User: How can a binder grip a site that mixes a glycine-rich helix face and hydrophobic loop residues with scattered charges? The target is a Bet v I/major latex protein domain-containing protein from Acorus.

Target: MVAGVHTEEFTSTVSVEKLWKAGVDDAHNLLPTLLPHVITGVEVIEGSGGPGTLKKFTFTDVVEYKSLTDRVDIYDPANHLFKHSVVEGGLLGTKLKSLVFEIKVEAAGEGGCLVKVKAEYDSIDDSFPTAEEAAKITGNVVGMIKAVEGYLLAN

Starting minibinder: MEELRKLVEELRERARKSGGREAKVIYLGAAYPTLKLLSKKDDSEEVRRMLERVAEAIRRLEEAEQ

Predicted complex (target, then binder):
Amino acid sequence: MVAGVHTEEFTSTVSVEKLWKAGVDDAHNLLPTLLPHVITGVEVIEGSGGPGTLKKFTFTDVVEYKSLTDRVDIYDPANHLFKHSVVEGGLLGTKLKSLVFEIKVEAAGEGGCLVKVKAEYDSIDDSFPTAEEAAKITGNVVGMIKAVEGYLLAN
Amino acid sequence: MEELRKLVEELRERARKSGGREAKVIYLGAAYPTLKLLSKKDDSEEVRRMLERVAEAIRRLEEAEQ
Repeated sequence: MVAGVHTEEFTSTVSVEKLWKAGVDDAHNLLPTLLPHVITGVEVIEGSGGPGTLKKFTFTDVVEYKSLTDRVDIYDPANHLFKHSVVEGGLLGTKLKSLVFEIKVEAAGEGGCLVKVKAEYDSIDDSFPTAEEAAKITGNVVGMIKAVEGYLLAN
Repeated sequence: MEELRKLVEELRERARKSGGREAKVIYLGAAYPTLKLLSKKDDSEEVRRMLERVAEAIRRLEEAEQ
């Protein structure tokens, strides 16, 4: 059994409010259009964005698994804090016992933001993840947020 | 425009450094729509070639899985 945490952060000239709205509130609509080479769809199965909301992500053959279902644990727009767990699919059940993501967006610089991404996980056995594999888990979420950032910077 | 160029360069570097096909496609895939929008505002040869290179890199990664 291996429990671990990976964090990464980056800055953007996009405002906290814009990044939060597009990257958290509207992400299920935007991501399939921004990353069609990876994400074929995001379906809201239950809920309207608050805790307990279920979203199913489906993927192209680039991804080793076909889908995952994500549950919102914390939705705090006042503090720009979003926490969500994989509850079905993905690496859950094959490599991980649990996988939880946290996204925090803070004001930084002149009108921009600092984005903090955390992945918390508990592994089924000690052969996964290596340090490189753990960084990839957080990095995939960072890449999705950066696709949204690119969209916002261009529009 | 400088912000878009910096983001694209960062995404390409992340793709280069990542050890996995999925991660590479995520980063390059994020760069591609940004580059397309940049190309509408900057018709330079540099931007056009970069867009072509990213598109080709994505195609190669999609095909590499057997």

Advisor: It has to cover nonpolar surface while leaving polar groups with partners or access to water. All structures and outcomes here are computed predictions, not laboratory measurements. Each mutant is compared with the baseline, the best design so far, and substitutions are always in the binder.

User: What does glutamate 22 to asparagine do?

Advisor: It is predicted to impair binding. Glu22, in the binder's second helix, touches target Val63 and hydrogen-bonds to Asn140. The shorter, neutral asparagine trades both for contact with target Glu64.

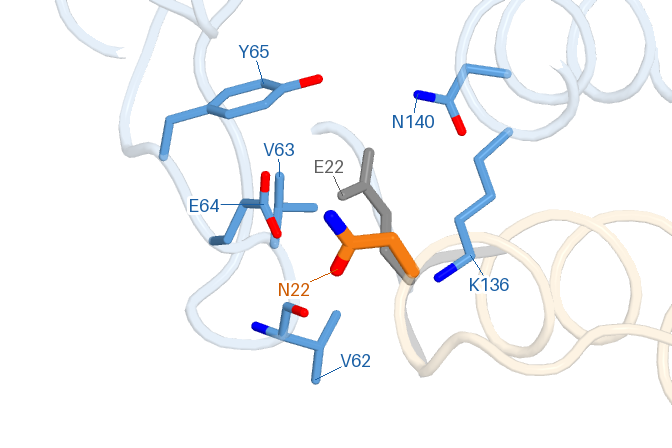
Glutamate 22 (gray) to asparagine (orange), with target residues including Val63, Glu64 and Asn140 in blue. The close-ups each come from a single predicted structure, whose polar contacts are dashed; a bond that most other predictions lack is treated as absent in the text.

User: And isoleucine 26 to alanine?

Advisor: This is predicted to impair binding severely. Ile26, a turn further along, rests against target Val38, Asn140 and Gly143. The mutant cannot be placed reliably on the target, suggesting that a methyl group is too small to fill this space.

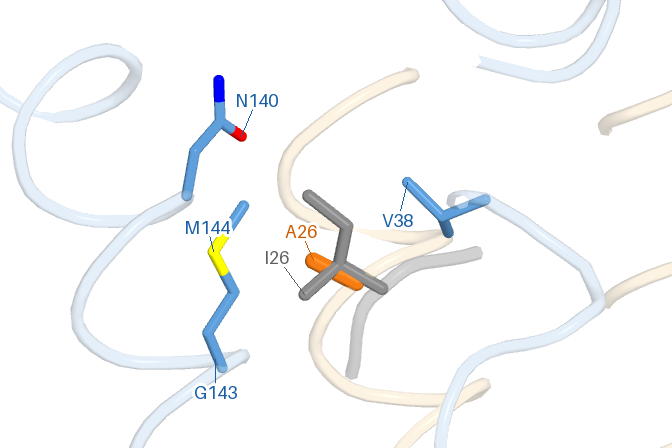
Isoleucine 26 to alanine, with target Val38, Asn140 and Gly143.

User: What about glutamate 22 to glycine?

Advisor: The prediction is impaired binding. Glycine gives up target Val63 and Asn140 and only grazes Val62. Its flexibility may also weaken the binder's helix.

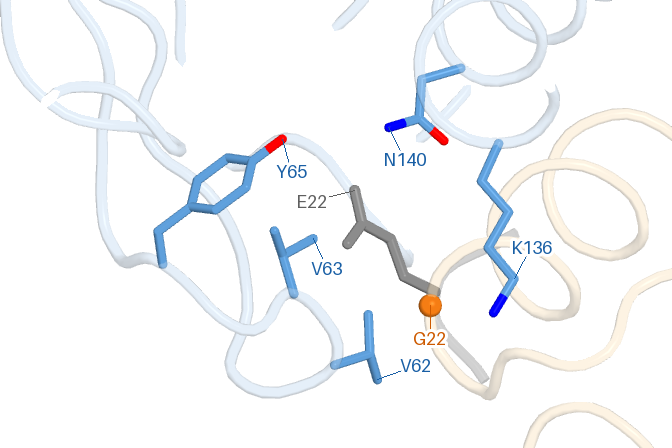
Glutamate 22 to glycine, with target Val62, Val63 and Asn140.

User: And glutamate 22 to aspartate?

Advisor: It too is predicted to impair binding. Aspartate touches target Val62 and Val63 and forms a salt bridge with Lys136, but loses the Asn140 hydrogen bond. Charge alone seems insufficient, so glutamate's reach probably matters.

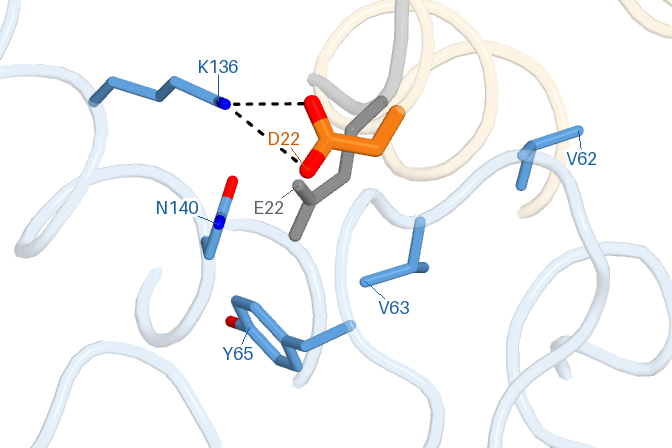
Glutamate 22 to aspartate, with target Val63, Lys136 and Asn140.

User: How does leucine 7 to glutamate fare?

Advisor: Binding is predicted to be impaired. Leu7, in the first helix, lies against target Lys146 and Glu149. Glutamate pairs with Lys146 and touches target Leu153, but sits near the negative Glu149. Repulsion and lost hydrophobic packing may outweigh the salt bridge.

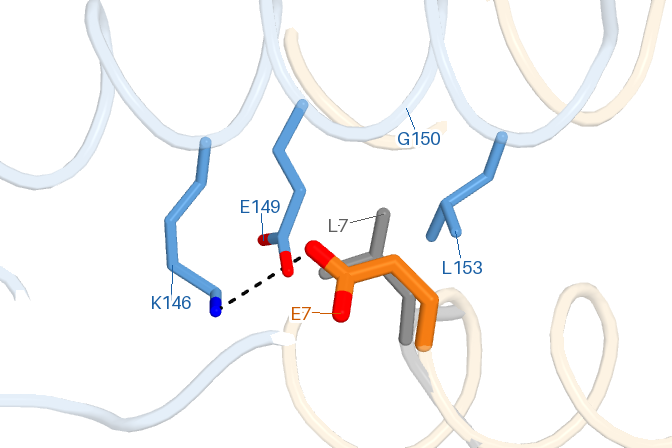
Leucine 7 to glutamate, with target Lys146, Glu149 and Leu153.

User: What about valine 25 to alanine with alanine 30 to valine?

Advisor: Together they are predicted to impair binding greatly. In the second helix, Val25 contacts target His37, Val38 and Val62, while Ala30 meets target Ala147. No dependable bound arrangement emerges for the mutant. A gap at 25 or crowding at 30 could be responsible.

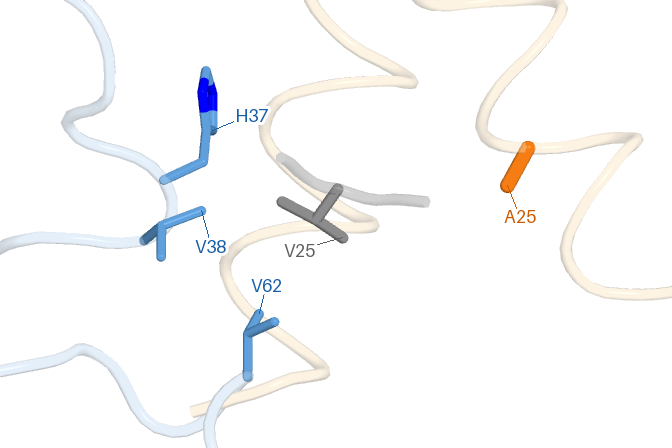
Valine 25 to alanine, overlaid on the baseline's pose, with target His37, Val38 and Val62.

User: And arginine 21 to leucine?

Advisor: It is predicted to impair binding. Either side chain, early in the second helix, touches target Val62. Elsewhere, binder Leu37 gains target Tyr151, and binder Glu10 stops packing against target Lys146. These shifts do not clearly explain the result.

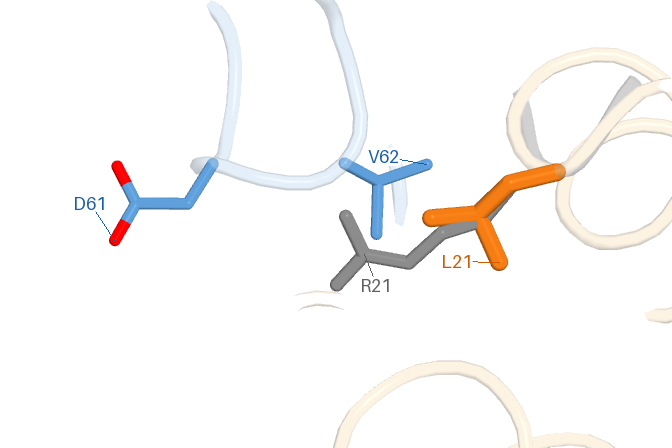
Arginine 21 to leucine, with target Asp61 and Val62.

User: What does glutamate 3 to serine do?

Advisor: Predicted binding is essentially unchanged. Glu3, near the start of the first helix, hydrogen-bonds to target Thr13 and touches both Thr13 and Leu153. Serine keeps only Leu153, so the hydrogen bond appears dispensable.

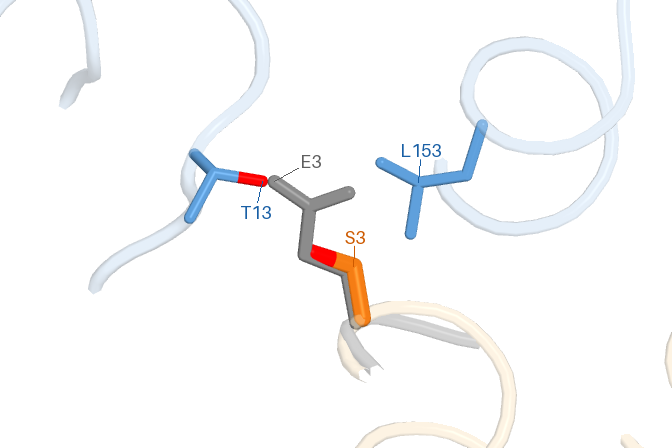
Glutamate 3 to serine, with target Thr13 and Leu153.

User: And glutamate 10 to arginine?

Advisor: Binding is predicted to stay about the same. This first-helix position exchanges a salt bridge with target Lys146 for a like-charge approach, while binder Tyr27 gains contacts with target Gly139 and Gly143. Those may compensate, or the bridge may be worth little.

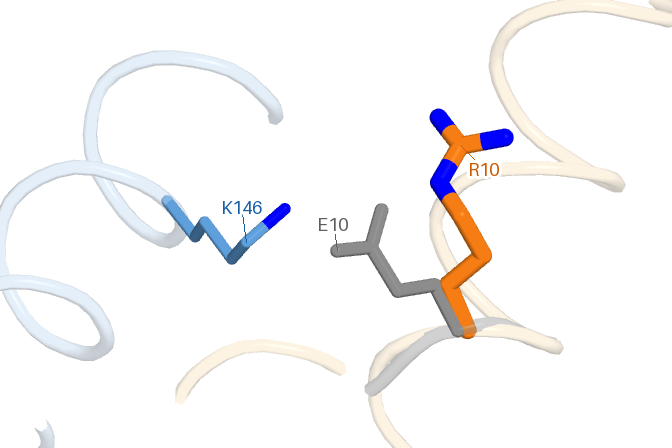
Glutamate 10 to arginine, with target Lys146.

User: What about glycine 29 to tyrosine with isoleucine 58 to valine?

Advisor: The pair is predicted to impair binding sharply. Gly29, in the second helix, brushes target Leu34 and Leu35, and Ile58, in the third, leans on target His37. The mutant's placement is uncertain. Tyrosine may not fit, or valine may fall short, but their effects cannot be separated.

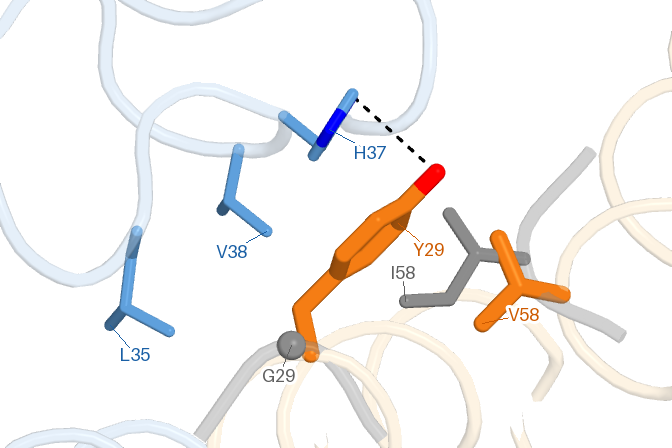
Glycine 29 to tyrosine and isoleucine 58 to valine, with target Leu35, His37 and Val38.

User: How does glycine 19 to asparagine fare?

Advisor: It is predicted to improve binding. Gly19, in a binder loop, has no consistent target contact. Asparagine touches target Glu132 and hydrogen-bonds to it, plausibly extending the interface by offering an amide to an acidic residue. This mutant becomes the baseline.

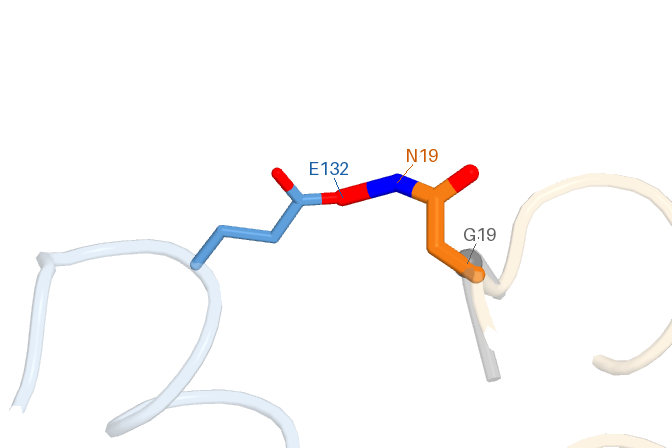
Glycine 19 to asparagine, with target Glu132.

User: On that baseline, what does glutamate 22 to asparagine do?

Advisor: Here it is predicted to impair binding severely. Asparagine keeps target Val63 and bonds to the Glu64 backbone, but loses Asn140. Binder Arg21 switches its backbone partner from target Asp61 to Val62, binder Val25 leaves target His37, and binder Tyr27 trades its hydrogen bond to target Gly139 for packing. The disturbance seems to spread along the helix.

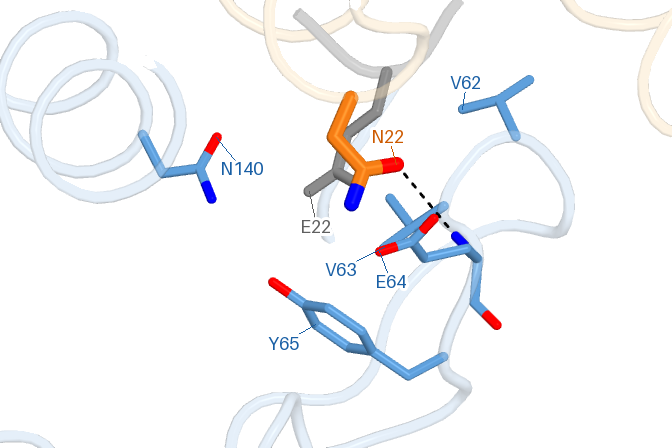
Glutamate 22 to asparagine, with target Val63, Glu64 and Asn140.

User: And isoleucine 58 to threonine?

Advisor: A large impairment of binding is predicted. Ile58 contacts target His37, whereas the threonine mutant yields no trustworthy complex. The smaller, polar side chain may undermine that contact or the binder's own helical packing.

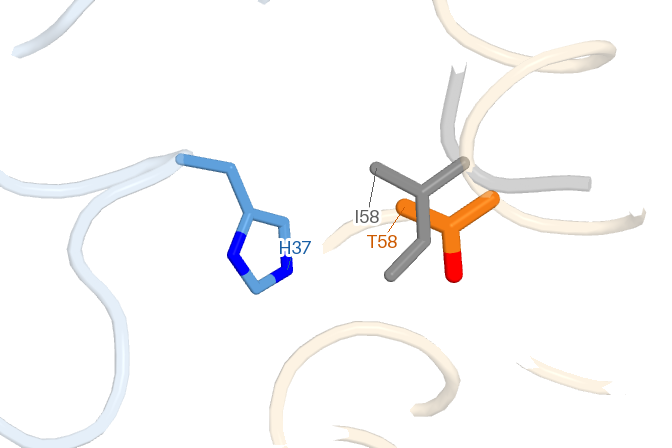
Isoleucine 58 to threonine, with target His37.

User: What about alanine 23 to histidine?

Advisor: This is predicted to impair binding. Ala23, in the second helix, only skims target Asn140. Histidine hydrogen-bonds to target Asn140 and the Lys136 backbone and touches Gly139. Binder Glu62 also bonds to target His37, while binder Leu7 loses target Lys146. The added bulk may shift the binder unfavorably despite the new bonds.

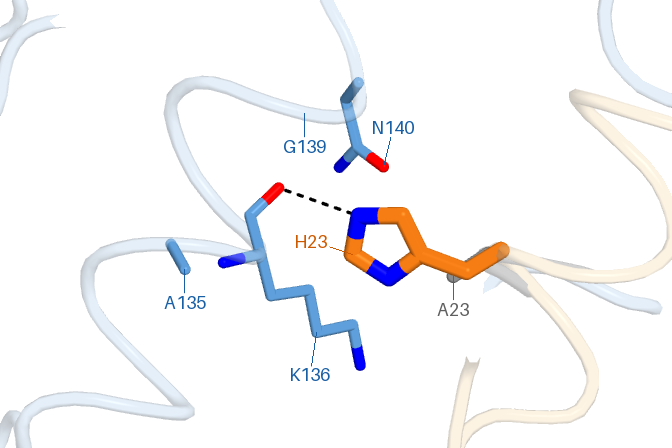
Alanine 23 to histidine, with target Lys136, Gly139 and Asn140.

User: And isoleucine 26 to methionine with tyrosine 27 to phenylalanine?

Advisor: Together they are predicted to improve binding. Met26 keeps target Asn140 and Gly143 and exchanges Val38 for Leu35 and Met144. Phe27 stays on target Gly143 and lies against Gly139 instead of hydrogen-bonding to its backbone. Binder Tyr32 also gains target His37. Flexible methionine may fit better, and a flat ring suits exposed glycines, but neither substitution can be credited alone. Both enter the baseline.

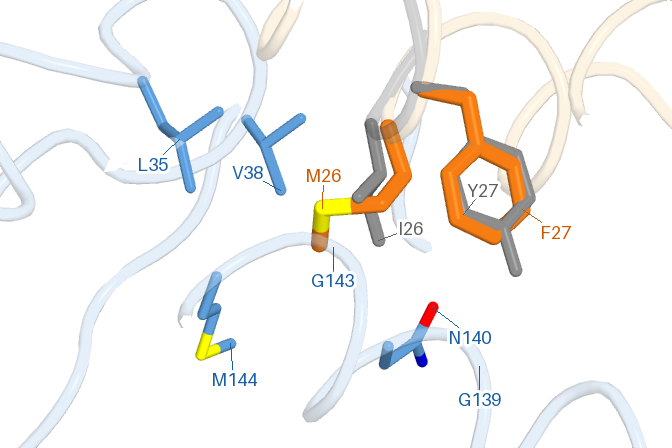
Isoleucine 26 to methionine and tyrosine 27 to phenylalanine, with target Leu35, Gly139, Gly143 and Met144.

User: What does phenylalanine 27 to glutamine do?

Advisor: It leaves predicted binding about level, so Phe27 stays. Glutamine replaces ring packing on target Gly139 and Gly143 with a hydrogen bond to the Gly139 backbone. Binder Arg14 gains contacts with target Gly139, Val142 and Lys146, which may help offset the missing ring.

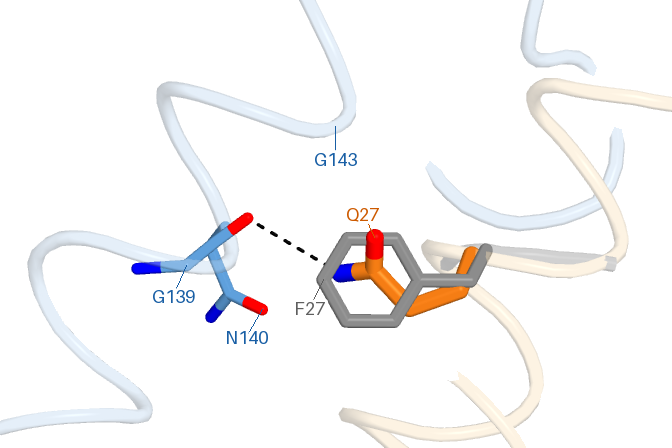
Phenylalanine 27 to glutamine, with target Gly139, Asn140 and Gly143.

User: And leucine 4 to tryptophan?

Advisor: Binding is predicted to improve, and the substitution is kept. Leu4, in the first helix, touches target Leu153 and Ala154, yet tryptophan makes no persistent target contact. Instead, binder Pro33 gains target Ala147, binder Thr34 bonds to the target's Gly150 backbone, and binder Leu37 reaches target Tyr151. The benefit may be indirect, through how the second helix sits.

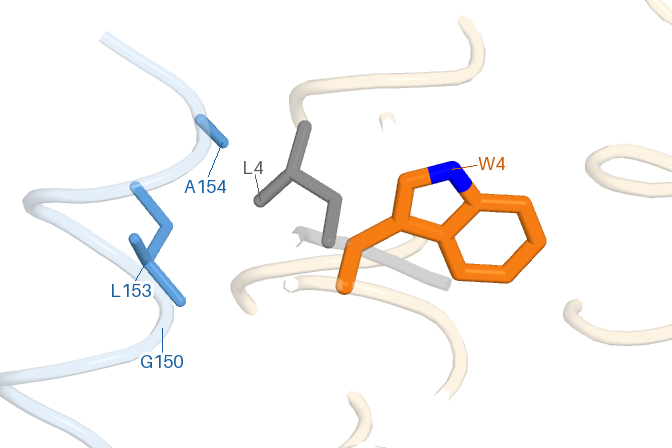
Leucine 4 to tryptophan, with target Gly150, Leu153 and Ala154.

User: Which design is best overall?

Advisor: The one carrying Trp4, Asn19, Met26 and Phe27, which is predicted to bind far better than the start.

Its sequence: MEEWRKLVEELRERARKSNGREAKVMFLGAAYPTLKLLSKKDDSEEVRRMLERVAEAIRRLEEAEQ

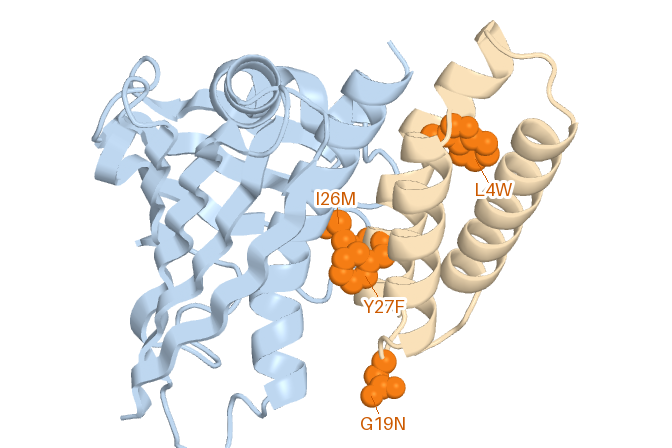
The final complex, with the target pale blue, the binder pale orange and side chains that differ from the start as orange spheres.

User: What does this target want from a binder?

Advisor: The predictions favor a largely nonpolar second helix laid along the target helix from Gly139 to Ala154. Binder position 26 needs a sizeable hydrophobic side chain near target Gly143 and Met144, while 27 accepts phenylalanine or glutamine. Binder Val25 and Ile58 cover target His37, and Leu7 suits target Lys146 and Glu149 better than an acid does. Tryptophan is favored at 4, apparently indirectly.

Among polar binder positions, the predictions favor asparagine at 19 facing target Glu132, arginine at 21, and glutamate at 22, which in the final design pairs with target Lys136 rather than Asn140. Positions 3 and 10 appear more forgiving. The changes to avoid are shortening 22 or 26, histidine at 23, threonine at 58 and, on the evidence of paired substitutions only, added bulk at 29 or 30.